Designing a nanobody against a Psychroflexus sporulation-related domain protein

A phenylalanine sits among acidic side chains on the surface of the target, a sporulation-related domain-containing protein from Psychroflexus. This greasy ring in charged surroundings marks the site that our nanobody faces. All the complexes here are models, so both structures and binding outcomes are predictions, not measurements.

Target sequence: MKFKLLTIVLIGFNFCFSQHKIEGEKLKLTEDLLNLKAELVKSYQLKSTYRIQLFSGSLDAAQVTENNYMDSELDYKGFIHYEAPNYKFWVGNFKTRLEADRAYLEIREFFPNALVFRPGR

Starting nanobody: EVQLVESGGGLVQTGGSLRLSCTASGSISDFAYMGWYRQVPGTQYELVAGIFSTGRTKYEDSVKGRFTISRDNAKNTLYLQMNSLKPEDTGMYYCAGRAGGAVNKSWGQGTQVTVSS

Co-folded model of the target and the binder:
């Protein structure tokens, strides 16, 4: 387990461990920068997977979409995600575009306005 | 409104086989999903097997390897081949389908399957 770093949002168990390791300032800074890079790559990898958006709008309408999705018998895991000012209903977590496109072909039969995307874009 | 009519149920001994059919009054190619459900008296409905318009199938764990769902768009019929039947497979079997634009499934009236010891 790599224990390191500060960032604009540098919070977690790793943060607590860095408070106890005071080394020379130059070596500490280098370690902190490496740890920041590792956390940014991890965050980027989570954002670089493909998902399918079925809805964006009010919370009530997103919940209606979720219920409709549950009746479809589709197996992709779905959830409501808030990105101000909208509530979105997302399904799937695909490592490749090909996997997402296969799922999209099934999903579009139920949700013609479904959109394949990568979060953070 | 599409009507679904099941057939092929009956009484069979343990280890036997049955083939259920579900014929639609309209085209089954309009269904994004079709499936077989069963209910044992006093229980909730459970999915037995489903098939999507892409051809992908899903099965309840207790029937995997014994049951096969298929559909024939030309004959407008959904099938459930049930092999190696067990007494716990006894129940009322329903065909259901969901068109792409619908918010609910269409259901058949059911066919009884009884598996004797």

Numbering runs sequentially along each chain, not by an antibody scheme. The ring is the target's Phe110, on a helix with Leu105, Glu106 and Glu109. Another helical stretch carries Asn68, Asp71 and Ser72, followed by a loop with Glu73, Leu74 and Asp75. Every change is made in the nanobody, and each variant is compared with the baseline, the best design so far.

Variant 1. With S53E, R56S and G100Q, computed binding goes down sharply, and no reliable complex emerges. In CDR2, Arg56 forms salt bridges with the target's Asp75 and Glu106, which serine cannot replace. Ser53 and Gly100 only graze Glu109, but a glutamate at 53 would bring like charges together. Both effects are plausible causes.

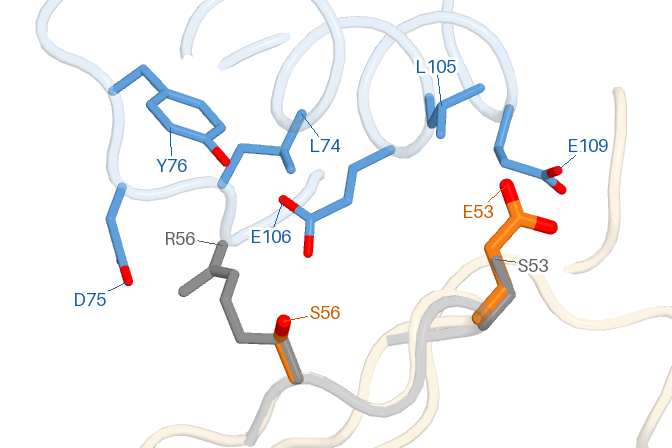
R56S and S53E laid onto the baseline pose near Asp75, Glu106 and Glu109, with old side chains gray, new ones orange and target residues blue. Dashes in these pictures mark polar contacts in a single prediction; a bond that most other predictions lack is treated as absent in the text.

Variant 2. F52L, S53T and R56P give a design far inferior by the score, with no trustworthy pose. Phe52 in CDR2 lies against the target's Glu73, Leu74 and Phe110, and leucine offers less surface. Proline removes the charge at 56 and constrains the backbone. The three effects cannot be separated.

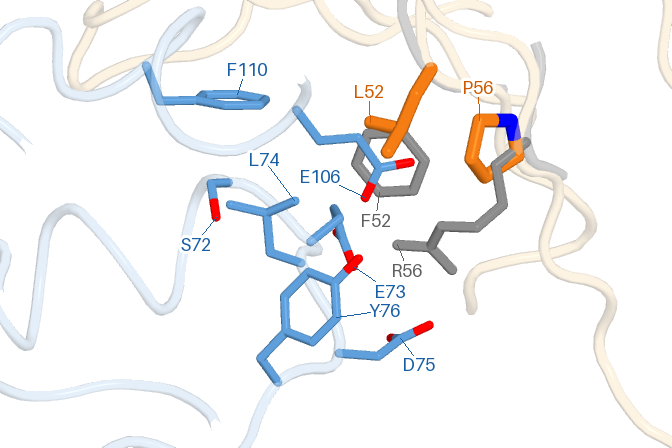
F52L and R56P on the baseline pose, with Glu73, Leu74, Asp75, Glu106 and Phe110.

Variant 3. A32D, F52P and G100T send computed binding steeply down, leaving the placement uncertain. Ala32 in CDR1 nestles against the target's Glu109 and Phe110, probably a poor home for a negative charge. Proline also takes away the ring at 52.

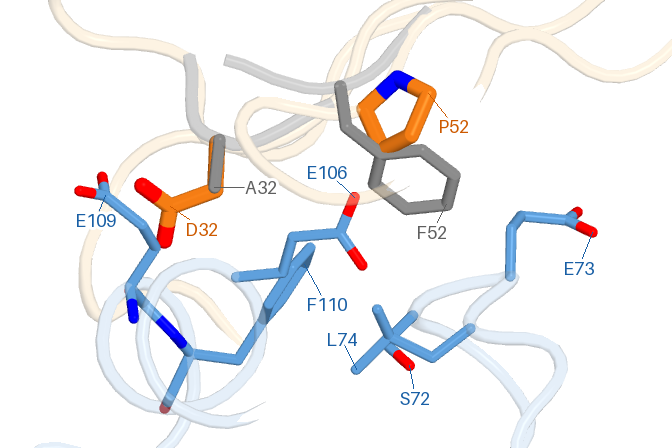
F52P and A32D on the baseline pose, with Glu73, Leu74, Glu109 and Phe110.

Variant 4. Y33N alone is far inferior by the score and yields no convincing complex. Tyr33 in CDR1 rests on the target's Glu73 and Phe110. Asparagine is small and polar, so the likely problem is the loss of that broad packing surface.

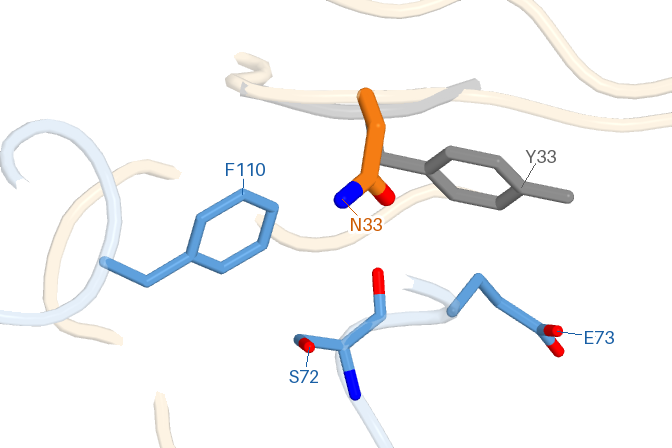
Y33N on the baseline pose, with Ser72, Glu73 and Phe110.

Variant 5. Computed binding falls heavily with R56S, R98H and A102D, and the model cannot settle on a pose. Arg98 in CDR3 hydrogen-bonds to the target's Asn68, pairs with Asp71 and lies across Ser72 and Phe110. Histidine is shorter and mostly neutral. Losing two arginines while adding an aspartate probably suits this acidic site badly.

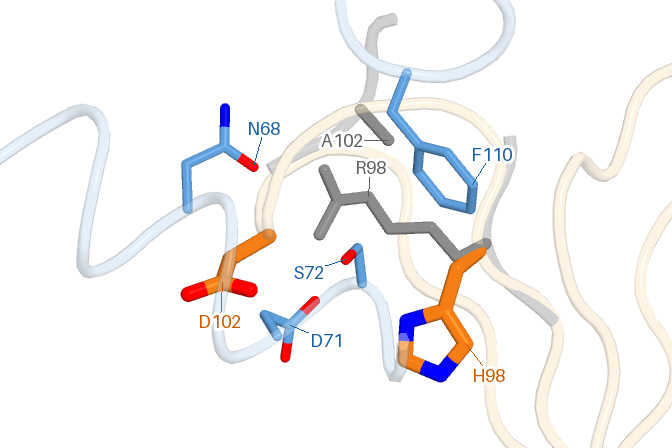
R98H and A102D on the baseline pose, with Asn68, Asp71, Ser72 and Phe110.

Variant 6. The single change K58H takes computed binding far down, with no dependable pose. Lys58 in CDR2 engages the target's Glu73 through both a salt bridge and a hydrogen bond to its backbone. Histidine presumably lacks the reach and charge to stand in.

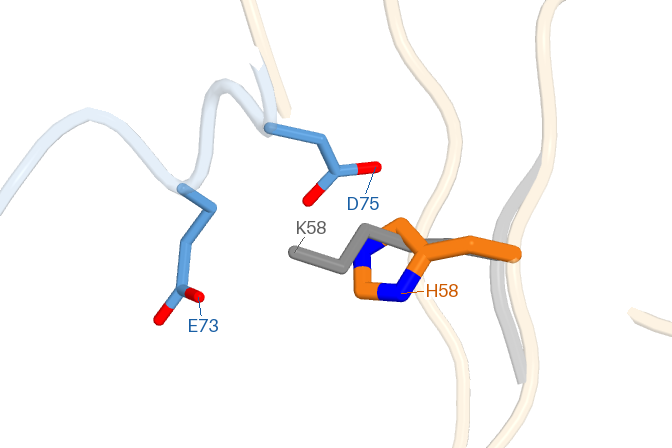
K58H on the baseline pose, with Glu73 and Asp75.

Variant 7. A32Q, Y33E and R98N are greatly inferior by the score, and the docking is unresolved. All three positions contact the target's Phe110. Glutamine may crowd it, glutamate replaces a ring with a negative charge beside Glu73, and asparagine cannot form a salt bridge with Asp71.

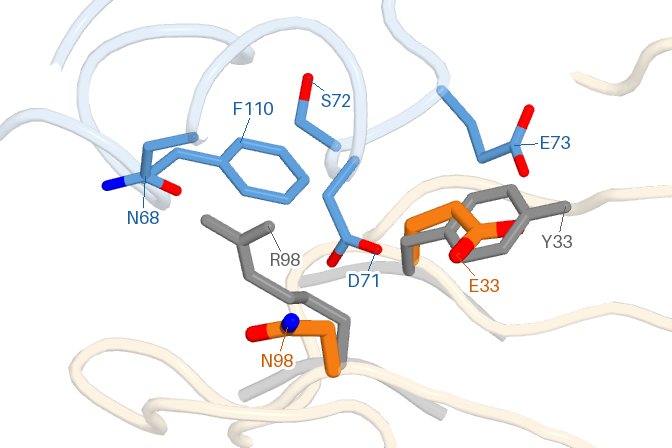
R98N and Y33E on the baseline pose, with Asn68, Asp71, Glu73 and Phe110.

Variant 8. With V103P, computed binding goes up, and this becomes the baseline. Valine and proline at this CDR3 position both merely brush the target's Asn68 and Asp71, so the contacts do not explain the gain. Proline may steady the loop.

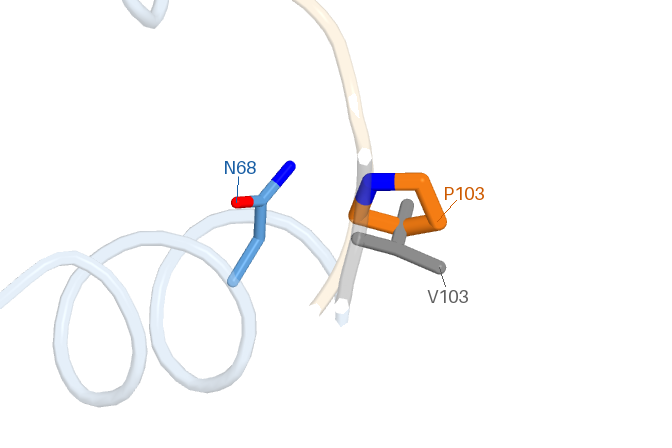
V103P beside the target's Asn68.

Variant 9. Y33L, R56P and R98L bring a large drop in computed binding and no credible pose. The leucines keep some greasy surface near the target's Phe110, but the ring at 33 is gone, as are the arginines that pair with Asp71, Asp75 and Glu106. Hydrophobicity alone seems insufficient.

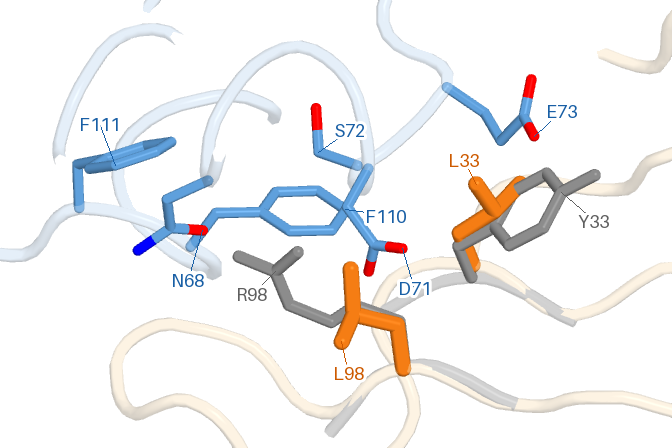
R98L and Y33L on the baseline pose, with Asp71, Glu73 and Phe110.

Variant 10. F52W, K58R and G100D prove far inferior by the score, without a well-defined complex. The first two keep their chemical class but add bulk, at 52 against the target's Leu74 and Phe110, and at 58 against Glu73 and Asp75. Asp100 may also be repelled by Glu109, so size is only one possible explanation.

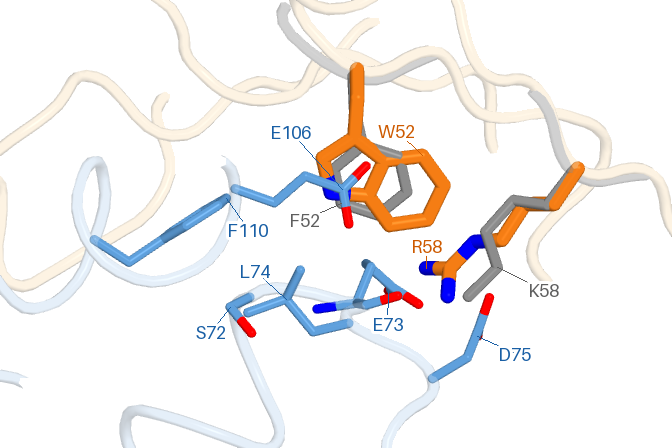
F52W and K58R on the baseline pose, with Glu73, Leu74, Asp75 and Phe110.

Variant 11. Y33F, S53A and K105R leave computed binding about level, and the baseline stays. Phe33 packs against the target's Glu73 but not Phe110, and Ala53 gives up the hydrogen bond that Ser53 now makes to Glu109. In CDR3, Arg105 keeps a salt bridge to Glu73 but loses lysine's hold on Asp71. Elsewhere, Lys58 loses its bridge to Glu73, while Arg98 gains one and releases Asn68, and Thr54 meets Leu105. The gains may offset the losses.

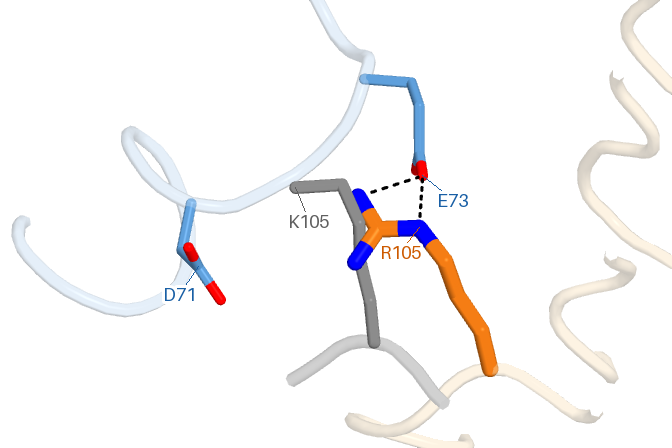
K105R with the target's Asp71 and Glu73.

Variant 12. N104R is essentially tied by the score and is not kept. Both side chains at this CDR3 position only skim the target's Asp71. Extra positive charge appears to do little when it finds no partner.

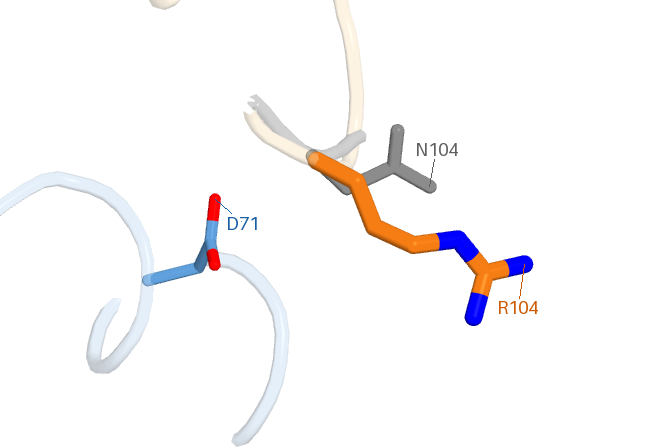
N104R beside the target's Asp71.

Variant 13. D30N, Y33F and G100K are superior by the score, and all three carry forward. Lys100 in CDR3 packs against the target's Glu109 and forms a salt bridge where glycine hardly made contact. Phe33 keeps both Glu73 and Phe110, suggesting that tyrosine's hydroxyl is dispensable. Asn30 removes a negative charge without making a lasting contact. Framework residues Tyr37 and Leu47 gain packing on Glu73, while Lys105 loses it, Lys58 loses its salt bridge there, and Arg98 loses a hydrogen bond to Asn68. The new charge pair is an attractive explanation, but it is not tested alone.

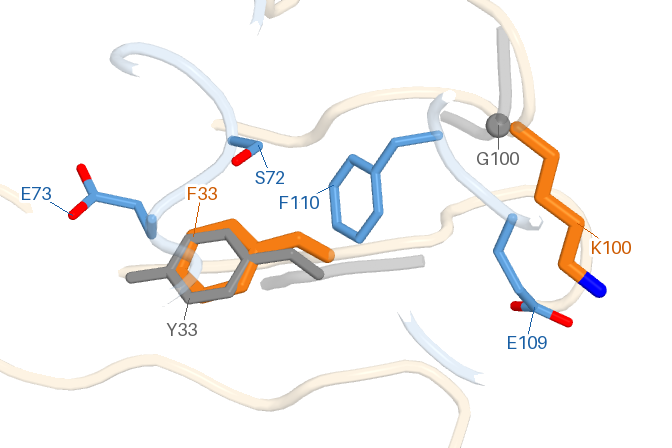
Y33F and G100K with Glu73, Glu109 and Phe110.

Variant 14. Computed binding goes down with S53K, R56M and P103S. Lys53 turns a hydrogen bond to the target's Glu109 into a salt bridge, but Met56 only packs against Glu106, forfeiting arginine's bridges to it and Asp75. Ser103 removes the proline, while Arg98 loses contact with Ser72 and Lys105 loses a backbone hydrogen bond to Asp71. The new bridge apparently cannot cover these losses.

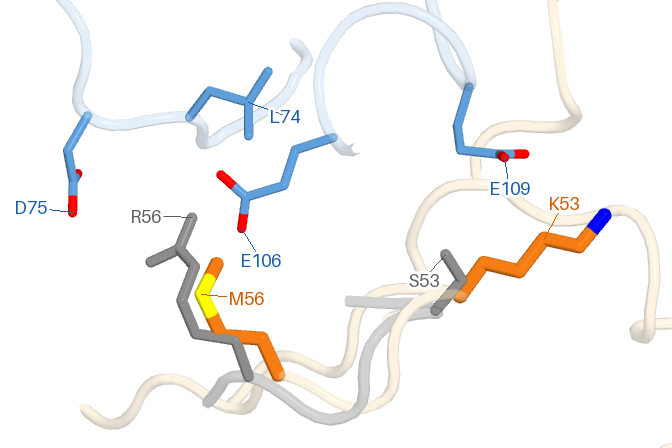
R56M and S53K with Asp75, Glu106 and Glu109.

Variant 15. A32I, A102V and K105Y come out far inferior by the score, with no secure pose. Isoleucine may be too large for the spot beside the target's Glu109 and Phe110, and valine adds bulk near the same ring. Tyrosine cannot reproduce Lys105's salt bridges to Asp71 and Glu73.

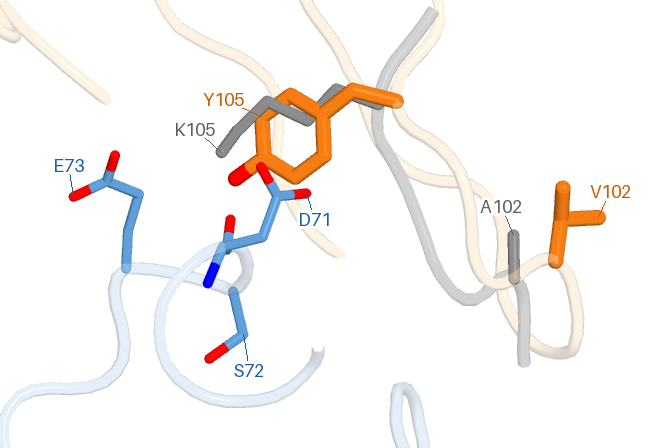
K105Y and A102V on the baseline pose, with Asp71, Ser72 and Glu73.

Variant 16. N104H makes little difference to computed binding, so the baseline stands. Histidine, like asparagine, stays at the fringe of the target's Asn68 and Asp71, consistent with a tolerant position.

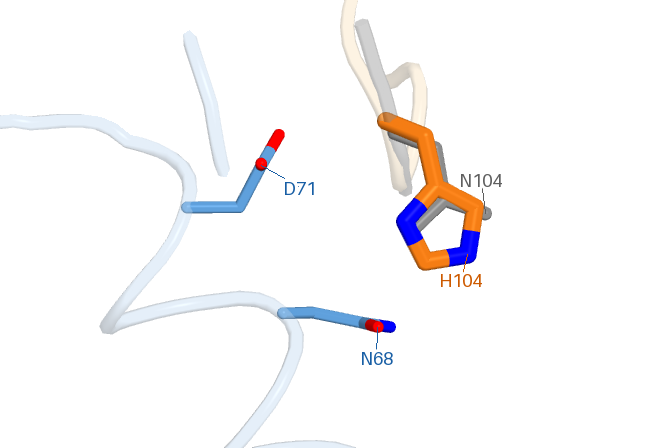
N104H with the target's Asn68 and Asp71.

Variant 17. S53G, T54L and N104R raise computed binding and are kept. In CDR2, Leu54 trades threonine's hydrogen bond to the target's Glu106 for packing against Leu105, and Gly53 gives up the hydrogen bond to Glu109. Arg104 remains peripheral to Asp71. Since N104R was neutral on an earlier baseline, the CDR2 pair is the likelier source, perhaps through the leucine-to-leucine contact.

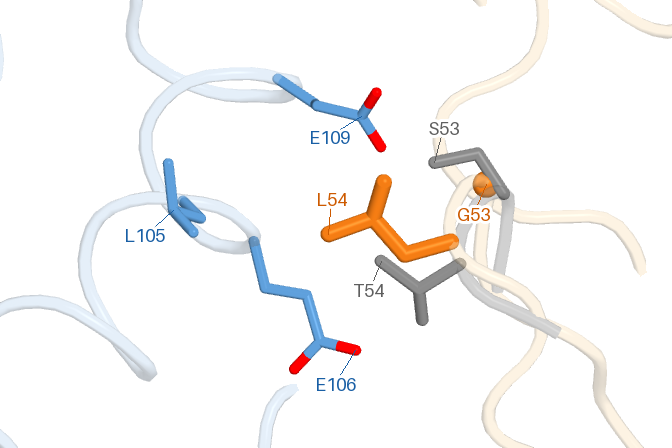
T54L and S53G with Leu105, Glu106 and Glu109.

Variant 17 is the best design overall, with computed binding far above that of the start. It carries D30N, Y33F, S53G, T54L, G100K, V103P and N104R.

Final nanobody: EVQLVESGGGLVQTGGSLRLSCTASGSISNFAFMGWYRQVPGTQYELVAGIFGLGRTKYEDSVKGRFTISRDNAKNTLYLQMNSLKPEDTGMYYCAGRAKGAPRKSWGQGTQVTVSS

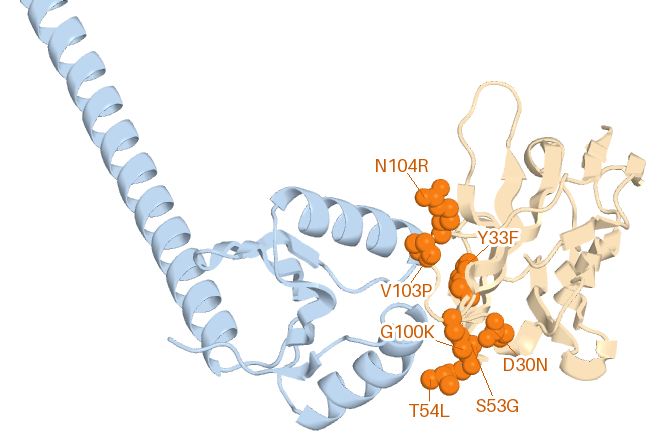
The final complex, with the target pale blue, the nanobody pale orange and side chains that differ from the start as orange spheres.

The predictions favor a binder that covers the target's Phe110 with nonpolar surface and meets the surrounding acids with well-placed positive charges. For the cover, they favor small Ala32, an aromatic ring at 33 and Phe52, with Leu54 extending it to the target's Leu105. For the charges, they favor Arg56 against Asp75 and Glu106, Lys58 against Asp75 and the Glu73 backbone, Arg98 against Asp71, Lys100 against Glu109, and Lys105 against Asp71 and Glu73. Framework Tyr37 and Leu47 also hold Glu73. Proline is favored at 103, while 104 accepts varied side chains.

The models argue against adding acidic residues facing this site, replacing the paired lysines and arginines with neutral residues, enlarging position 32, or losing the rings at 33 and 52. Of these warnings, only Y33N and K58H rest on single changes, and the others are inferred from combinations.